A proline sat on a strand near the end of the target chain, offering a binder a small, rigid, nonpolar ring to lean on. The target was L-rhamnose mutarotase from Paraburkholderia xenovorans, and its partner was an 89-residue minibinder.

The target sequence was: METIAFRMVLNPGMREEYERRHAQIWPELVDALHNAGVRDYRIFFDPDSHHLFAMLTRHNHHTMNELPQLDVMRKWWDYMADIMQTAADHTPLQQPLEPVFHLNSLS

The binder began as: SEKGYKLFYKYANIAYKLALEGDYDGALRVLEAVRKNPSIFNSFSEDKRKQLFQLLVELEKIRDKYRRAGIDPRKVKDDHAVATLFFYI

This is the structural model for those sequences.
Amino acid sequence: METIAFRMVLNPGMREEYERRHAQIWPELVDALHNAGVRDYRIFFDPDSHHLFAMLTRHNHHTMNELPQLDVMRKWWDYMADIMQTAADHTPLQQPLEPVFHLNSLS
Amino acid sequence: SEKGYKLFYKYANIAYKLALEGDYDGALRVLEAVRKNPSIFNSFSEDKRKQLFQLLVELEKIRDKYRRAGIDPRKVKDDHAVATLFFYI
């Protein structure tokens, strides 16, 4: 298992809508994420910057690199594009975050 | 274009698999060949062309880091920098 983190940008005023859409996340998208090896996936919102900080765990042999080619993933990005910052093809603008500390790196 | 979108991820995934094996020179060669092929490169959206240049820069940084350290990158499996470079959702 490995952990990655990245930052996205929510449009101003869209926190409640972002929460509502994820509360109704499509079962097919959940299946696609699990099948790609995604596990503990958490998103945190900073109300000062409107940044969304995502952190997830995934299998070391995950296939997340193939998700952009799935129709359900592209449809989800199309659906979310009106409330967040995206590229022209609706992929979310993202900034990878580098790990700097892990207290419980247990053997 | 839709064809450009599919071609971008096709070659990005080839480079990703090479980088996971520690073959950063191979990953760079694949992506440089794509950048230098106008029929492929010009089919990419502007955002994907920018992402390609970012991948080239970041892969070169990683390769040079291991070269300076005298570390064989094929012995550094599960490199988080590689995993982060090729996928954002």

Nothing here was measured: the structures were computed, and each effect came from comparing predicted interfaces.

That proline was the target's Pro96, and Thr84 and Tyr88 in the binder's fifth helix rested against it. The binder's first helix lay along the target's Asn65, Pro68, Gln69 and Arg74, while its fourth met the target loop from Ala87 to Asp89. Each step made one mutation in the baseline, meaning the best design so far.

The first step changed alanine 83 to arginine in the binder's fifth helix, where the alanine only grazed the target's Arg58. The predicted effect was negative, and alanine stayed. The mutant could not be placed on the target with confidence, perhaps because a long, positive side chain was unwelcome beside another arginine.

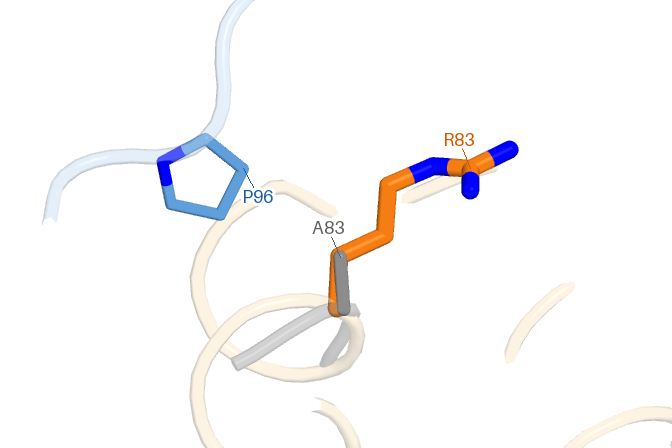
Alanine 83 to arginine, with the old binder overlaid on the new pose, the old side chain in gray, the new one in orange and the target's Pro96 in blue. Throughout, dashed lines are the polar contacts of just the one model drawn; the description keeps to bonds found in a majority of the models.

Next came tyrosine 88 to tryptophan, near the binder's end, where the tyrosine lay against the target's Gln94 and Pro96. Predicted binding was slightly stronger, and this became the baseline. Yet the tryptophan only brushed Gln94, and the binder's Ile89 lost touch with the target's Leu67, so the contacts did not explain the gain.

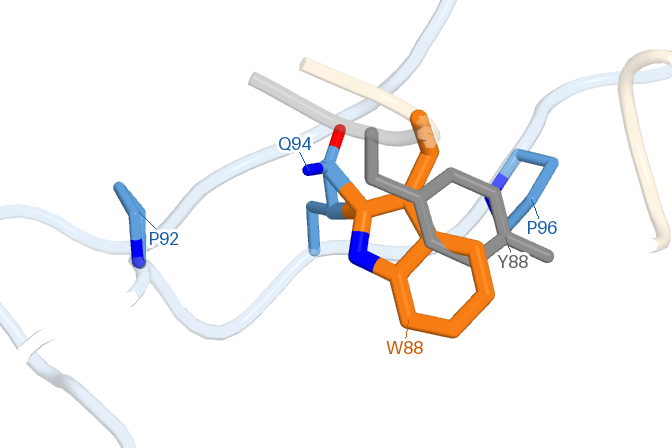
Tyrosine 88 to tryptophan, beside the target's Pro92, Gln94 and Pro96.

Over in the binder's first helix, asparagine 13 to aspartate altered a residue that hydrogen-bonded to the target's Asn65. It was predicted to be slightly harmful and was dropped. Aspartate kept that bond but put a negative charge near the target's Glu66. Repulsion may have been the cost, although contacts also changed around the binder's fifth helix.

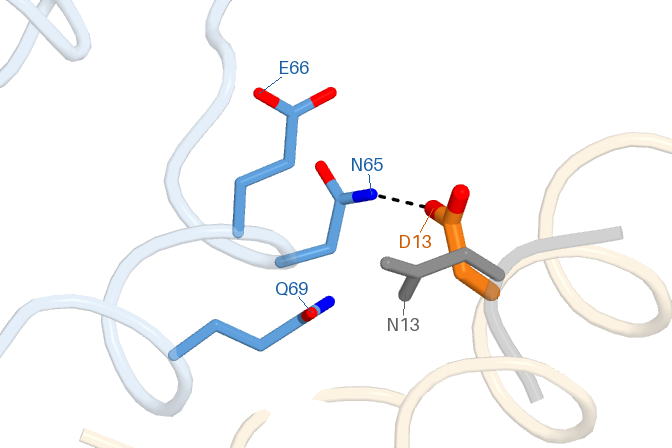
Asparagine 13 to aspartate, with the target's Asn65, Glu66 and Gln69.

Tyrosine 24 to phenylalanine removed a hydroxyl from the binder's second helix, at a position with no lasting target contact. The predicted effect was slightly positive, and the mutation was kept. Phenylalanine made no lasting contact either, so any benefit was presumably indirect, through the binder's own fold.

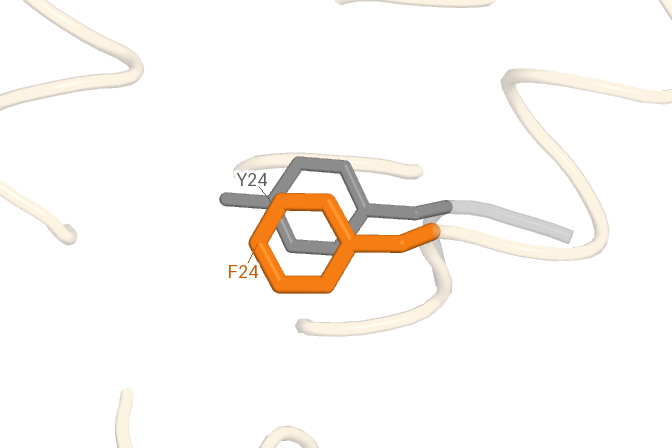
Tyrosine 24 to phenylalanine, with no target residue near enough to draw.

The following step took threonine 84 to phenylalanine, where the binder's fifth helix pressed on the target's Pro96. Predicted binding was far weaker, so threonine remained. No reliable bound arrangement emerged. A likely reading was that a space suited to compact threonine could not take a large ring without displacing the helix.

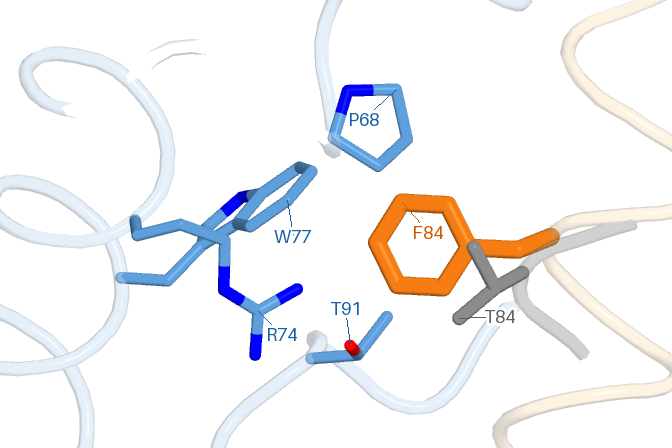
Threonine 84 to phenylalanine, with the old binder overlaid on the new pose and the target's Pro68, Arg74, Trp77 and Thr91.

Tyrosine 9 to tryptophan enlarged a ring in the binder's first helix that covered the target's Pro68 and Gln69. Predicted binding was essentially unchanged, and the baseline kept tyrosine. Tryptophan covered the same residues, suggesting that either flat ring would serve. The binder shifted, its Lys17 gaining a salt bridge to the target's Glu66 while its Asp47 left the target's Ala87.

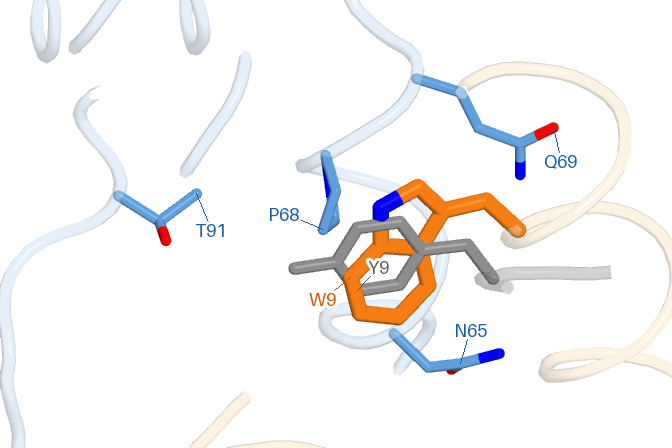
Tyrosine 9 to tryptophan, among the target's Asn65, Pro68, Gln69 and Thr91.

Then came asparagine 13 to threonine. In this baseline, the binder's asparagine nestled against the target's Asn65 and hydrogen-bonded to its backbone. The mutation was predicted to be very harmful and was discarded. The complex no longer had a trustworthy pose. Threonine, though polar, was shorter and branched, and may not have reached where the amide did.

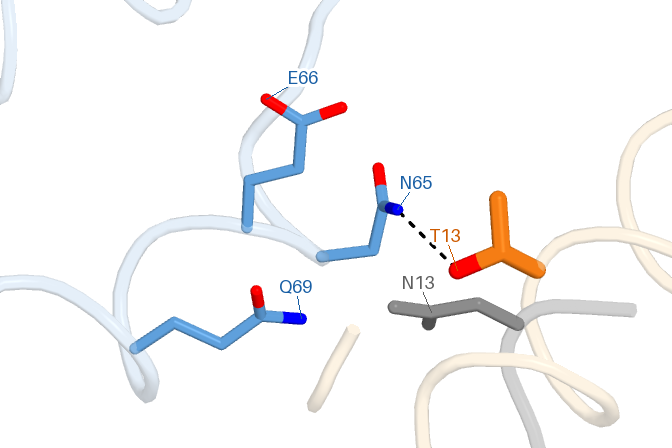
Asparagine 13 to threonine, near the target's Asn65, Glu66 and Gln69.

Asparagine 13 to leucine replaced the same binder residue, with its bond to the backbone of the target's Asn65. The predicted effect was strongly negative, and asparagine stayed. Again the binder's placement was uncertain. Leucine had roughly the right shape but no hydrogen-bonding group, so the variants together suggested that this position needed both reach and polarity.

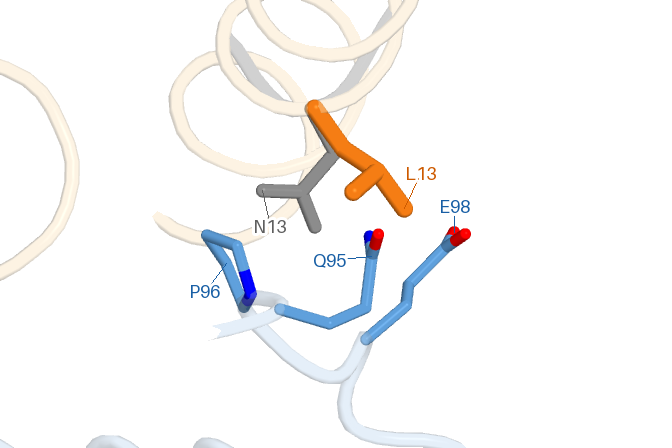
Asparagine 13 to leucine, with the old binder overlaid on the new pose and the target's Gln95, Pro96 and Glu98.

Phenylalanine 86 to glutamate put a charge in the binder's fifth helix, replacing a ring that had no consistent target contact. It was predicted to be harmless but no help, and was not adopted. Glutamate formed a salt bridge with the target's Arg58 while also approaching the target's negative Glu2. The pose moved, and the binder's Asn13 and Tyr16 lost hydrogen bonds, so gains and losses may have cancelled.

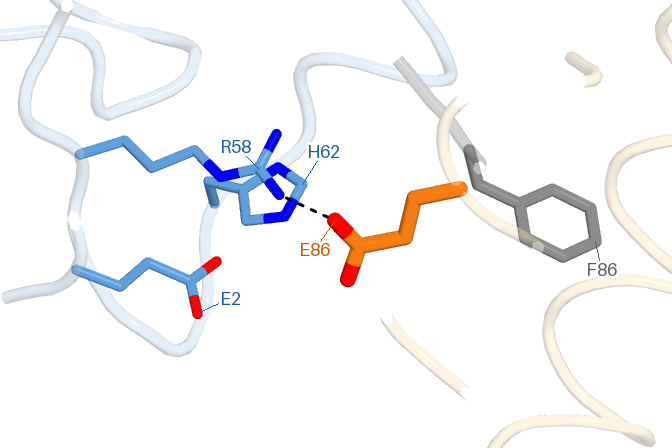
Phenylalanine 86 to glutamate, with the target's Glu2, Arg58 and His62.

One position along the binder, phenylalanine 87 to leucine replaced a ring lying on the target's Ile4, Phe6, Gln94 and Pro96. Predicted binding was slightly improved, and leucine joined the baseline. It still touched Ile4, Phe6 and Pro96, giving up Gln94. This largely nonpolar patch of strands apparently did not require an aromatic partner.

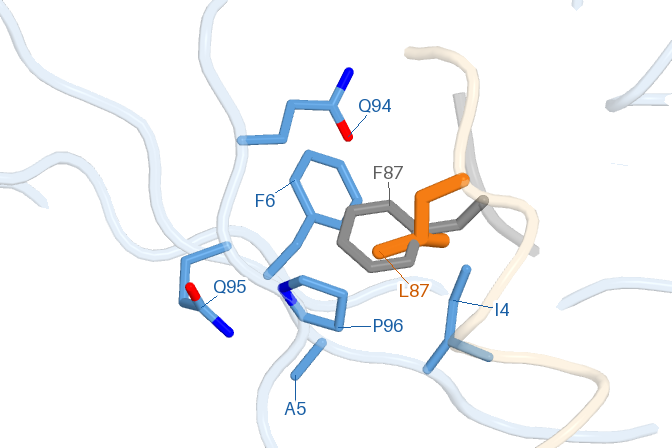
Phenylalanine 87 to leucine, with target residues including Ile4, Phe6, Gln94 and Pro96.

Leucine 87 to valine then shortened the binder side chain resting on the target's Ile4, Phe6 and Pro96. The predicted effect was about neutral, leaving leucine in place. Valine touched the target's Phe6 and Gln94 and bonded to Gln94 through its backbone. The binder's Ile89 reached the target's Met73 and Trp77, but a hydrogen bond lost at the binder's Asn13 may have offset that.

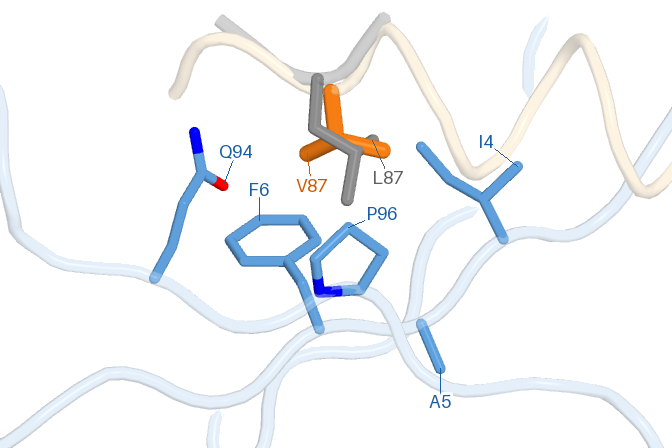
Leucine 87 to valine, beside the target's Ile4, Ala5, Phe6, Gln94 and Pro96.

In the binder's second helix, leucine 31 to valine trimmed a residue with no persistent contact across the interface. This was predicted to be helpful and was carried forward. Valine did not engage the target either, but the binder's His80 gained a hydrogen bond to the backbone of the target's Leu97, and its Phe86 settled onto the target's Ile4 and Met64. Some packing by the binder's Tyr5, Tyr16 and Leu87 was lost. Plausibly, a change within the fold let the fifth helix seat differently.

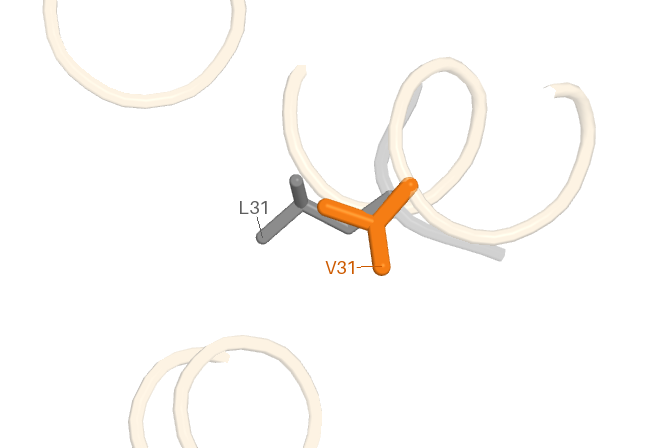
Leucine 31 to valine, with no target residue within drawing range.

Phenylalanine 86 to asparagine came next, with the binder's ring now lying against the target's Ile4, Met64 and Asn65. Predicted binding was greatly reduced, and phenylalanine was retained. Asparagine hydrogen-bonded to the target's Arg58 and still touched Asn65, but the nonpolar packing disappeared, as did hydrogen bonds from the binder's Asn13. Glutamate may have been tolerated earlier because the ring had not yet taken up this role.

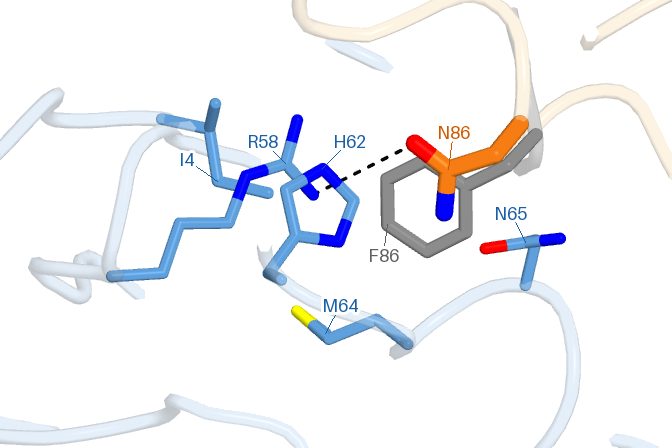
Phenylalanine 86 to asparagine, among the target's Ile4, Arg58, His62, Met64 and Asn65.

Leucine 87 to phenylalanine restored the binder's original residue, where leucine now touched the target's Phe6, Gln94 and Pro96. Predicted binding was about the same, so leucine stayed. The ring held those contacts and added the target's Ile4, while the binder's His80 and Thr84 lost Ile4 and His80 lost its backbone bond. Leucine's earlier small advantage seemed to depend on its surroundings.

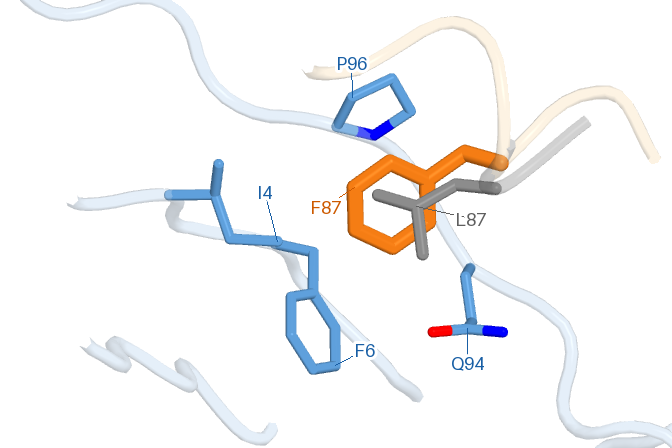
Leucine 87 to phenylalanine, with the target's Ile4, Phe6, Gln94 and Pro96.

Back in the binder's first helix, the mutation was tyrosine 5 to arginine. The tyrosine lay against the target's Pro68 and Arg74 and hydrogen-bonded to the Pro68 backbone. Predicted binding was much weaker, and the baseline stood. No dependable pose was found, probably because the ring was gone and a positive charge had arrived beside Arg74.

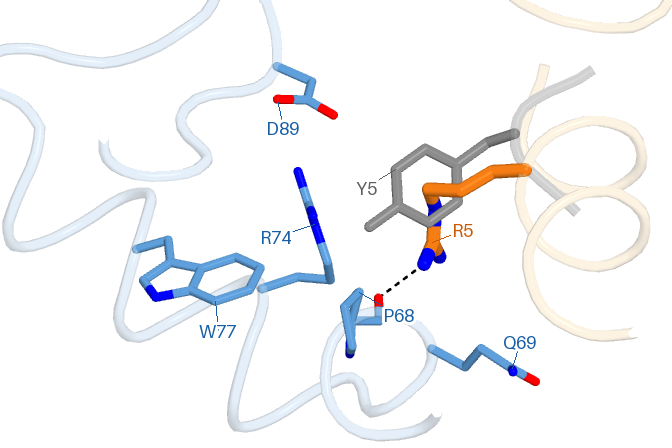
Tyrosine 5 to arginine, near the target's Pro68, Gln69, Arg74, Trp77 and Asp89.

Aspartate 47 to tyrosine changed the binder's fourth helix, where aspartate tucked against the target's Ala87 and Ala88 and hydrogen-bonded to the Ala88 backbone. The predicted effect was severely negative, so aspartate was kept. The mutant had no convincing placement on the target. A bulky ring likely could not reproduce the close fit of a short carboxylate against that loop.

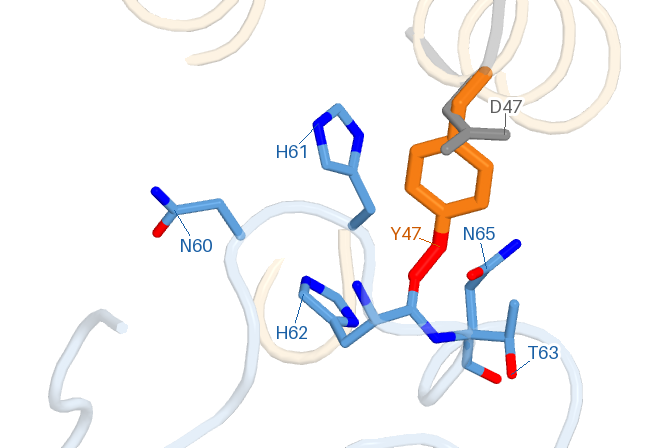
Aspartate 47 to tyrosine, with the old binder overlaid on the new pose and the target's Asn60, His61, His62, Thr63 and Asn65.

Leucine 87 to tyrosine returned to the binder position over the target's Phe6, Gln94 and Pro96. It was predicted to be harmful and was set aside. Tyrosine touched the target's Ile4, Phe6 and Pro96 and hydrogen-bonded to its Ala5 backbone, but the binder's Tyr16 and His80 lost their hydrogen bonds. Since phenylalanine had been tolerated, the hydroxyl was the likely difficulty, perhaps making its bond at the expense of the wider fit.

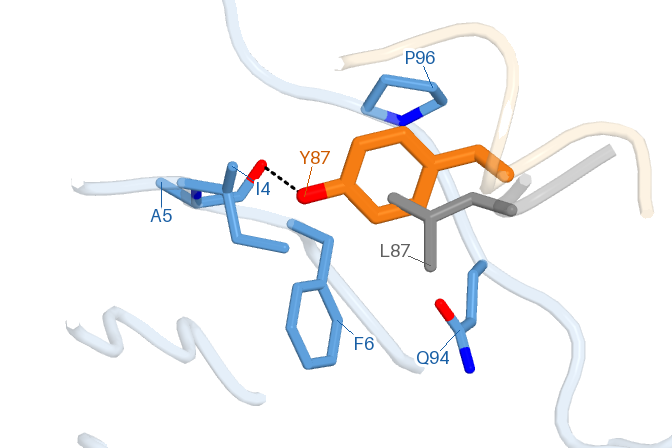
Leucine 87 to tyrosine, beside the target's Ile4, Ala5, Phe6, Gln94 and Pro96.

Threonine 84 to tyrosine replaced a binder residue that by now rested on the target's Ile4 and Pro96. Predicted binding was reduced, and threonine remained. Tyrosine spread along the target from Pro96 to Pro99, but the binder shifted, and its Asn13 and His80 lost hydrogen bonds. As with phenylalanine, the ring seemed too large to leave the other contacts undisturbed.

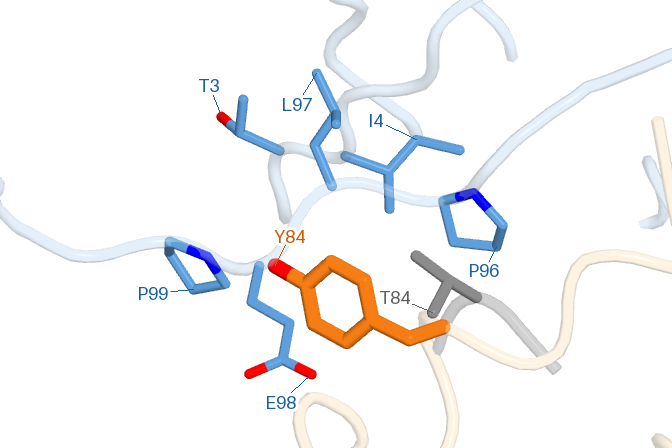
Threonine 84 to tyrosine, with the target's Thr3, Ile4 and Pro96 through Pro99.

Histidine 80 to isoleucine altered the binder's fifth helix where it touched the target's Ile4 and Pro99 and hydrogen-bonded to the Leu97 backbone. Predicted binding was far weaker, and histidine stayed. Isoleucine found no stable contact, the pose moved, and the binder's Ala83 lost its backbone bond to the target's Arg58. The polar ring had probably helped hold this helix in register.

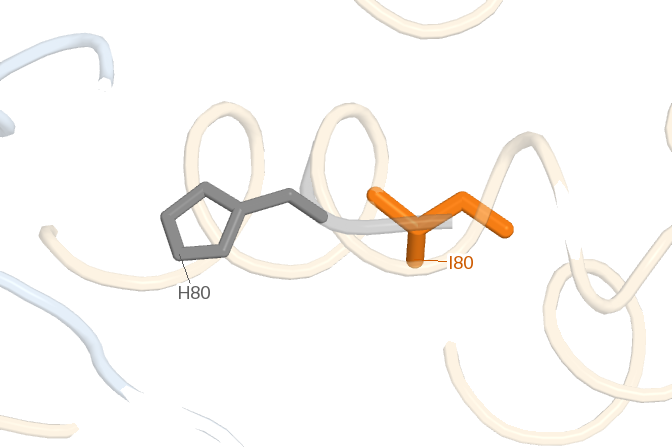
Histidine 80 to isoleucine, with the old binder overlaid on the new pose and no target residue near enough to draw.

The best design was therefore the baseline that carried tyrosine 88 to tryptophan, tyrosine 24 to phenylalanine, phenylalanine 87 to leucine and leucine 31 to valine. Its predicted binding was far stronger than at the start, with moderate confidence in the modelled interface.

Its sequence was: SEKGYKLFYKYANIAYKLALEGDFDGALRVVEAVRKNPSIFNSFSEDKRKQLFQLLVELEKIRDKYRRAGIDPRKVKDDHAVATLFLWI

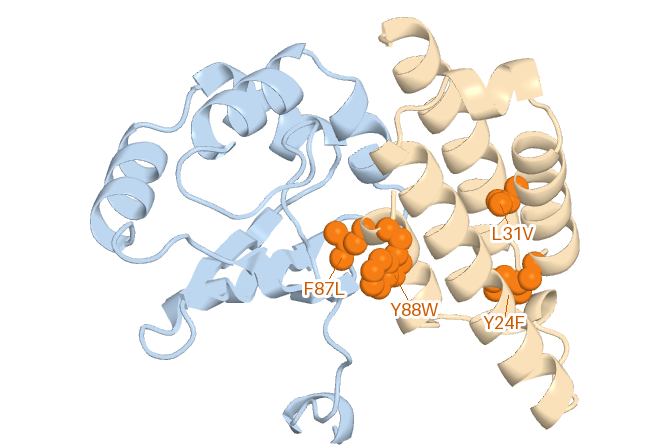
The whole final complex, with the target pale blue, the binder pale orange and the side chains that differ from the start as orange spheres.

So what did this target want from a binder? Along its helical face, the predictions favored aromatic rings at binder positions 5 and 9 around the target's Pro68, and a neutral amide at position 13 bonding to the target's Asn65. At the loop, they favored a short hydrogen-bonding aspartate at binder position 47. Salt bridges from the binder's Glu2 and Lys48 to the target's Arg74 and Asp89 accompanied these contacts, though neither binder residue was mutated.

Across the target's strands, the predictions favored a binder with histidine at 80, small residues at 83 and 84, phenylalanine at 86 and a nonpolar side chain at 87, where leucine, valine and phenylalanine fared similarly. Tryptophan had a slight edge at 88, and away from the interface valine was preferred at 31 and, slightly, phenylalanine at 24. They disfavored arginine beside the target's Arg58 or Arg74, large rings at binder positions 47 and 84, tyrosine at 87, asparagine at 86, and giving up the hydrogen bonds at 13 and 80.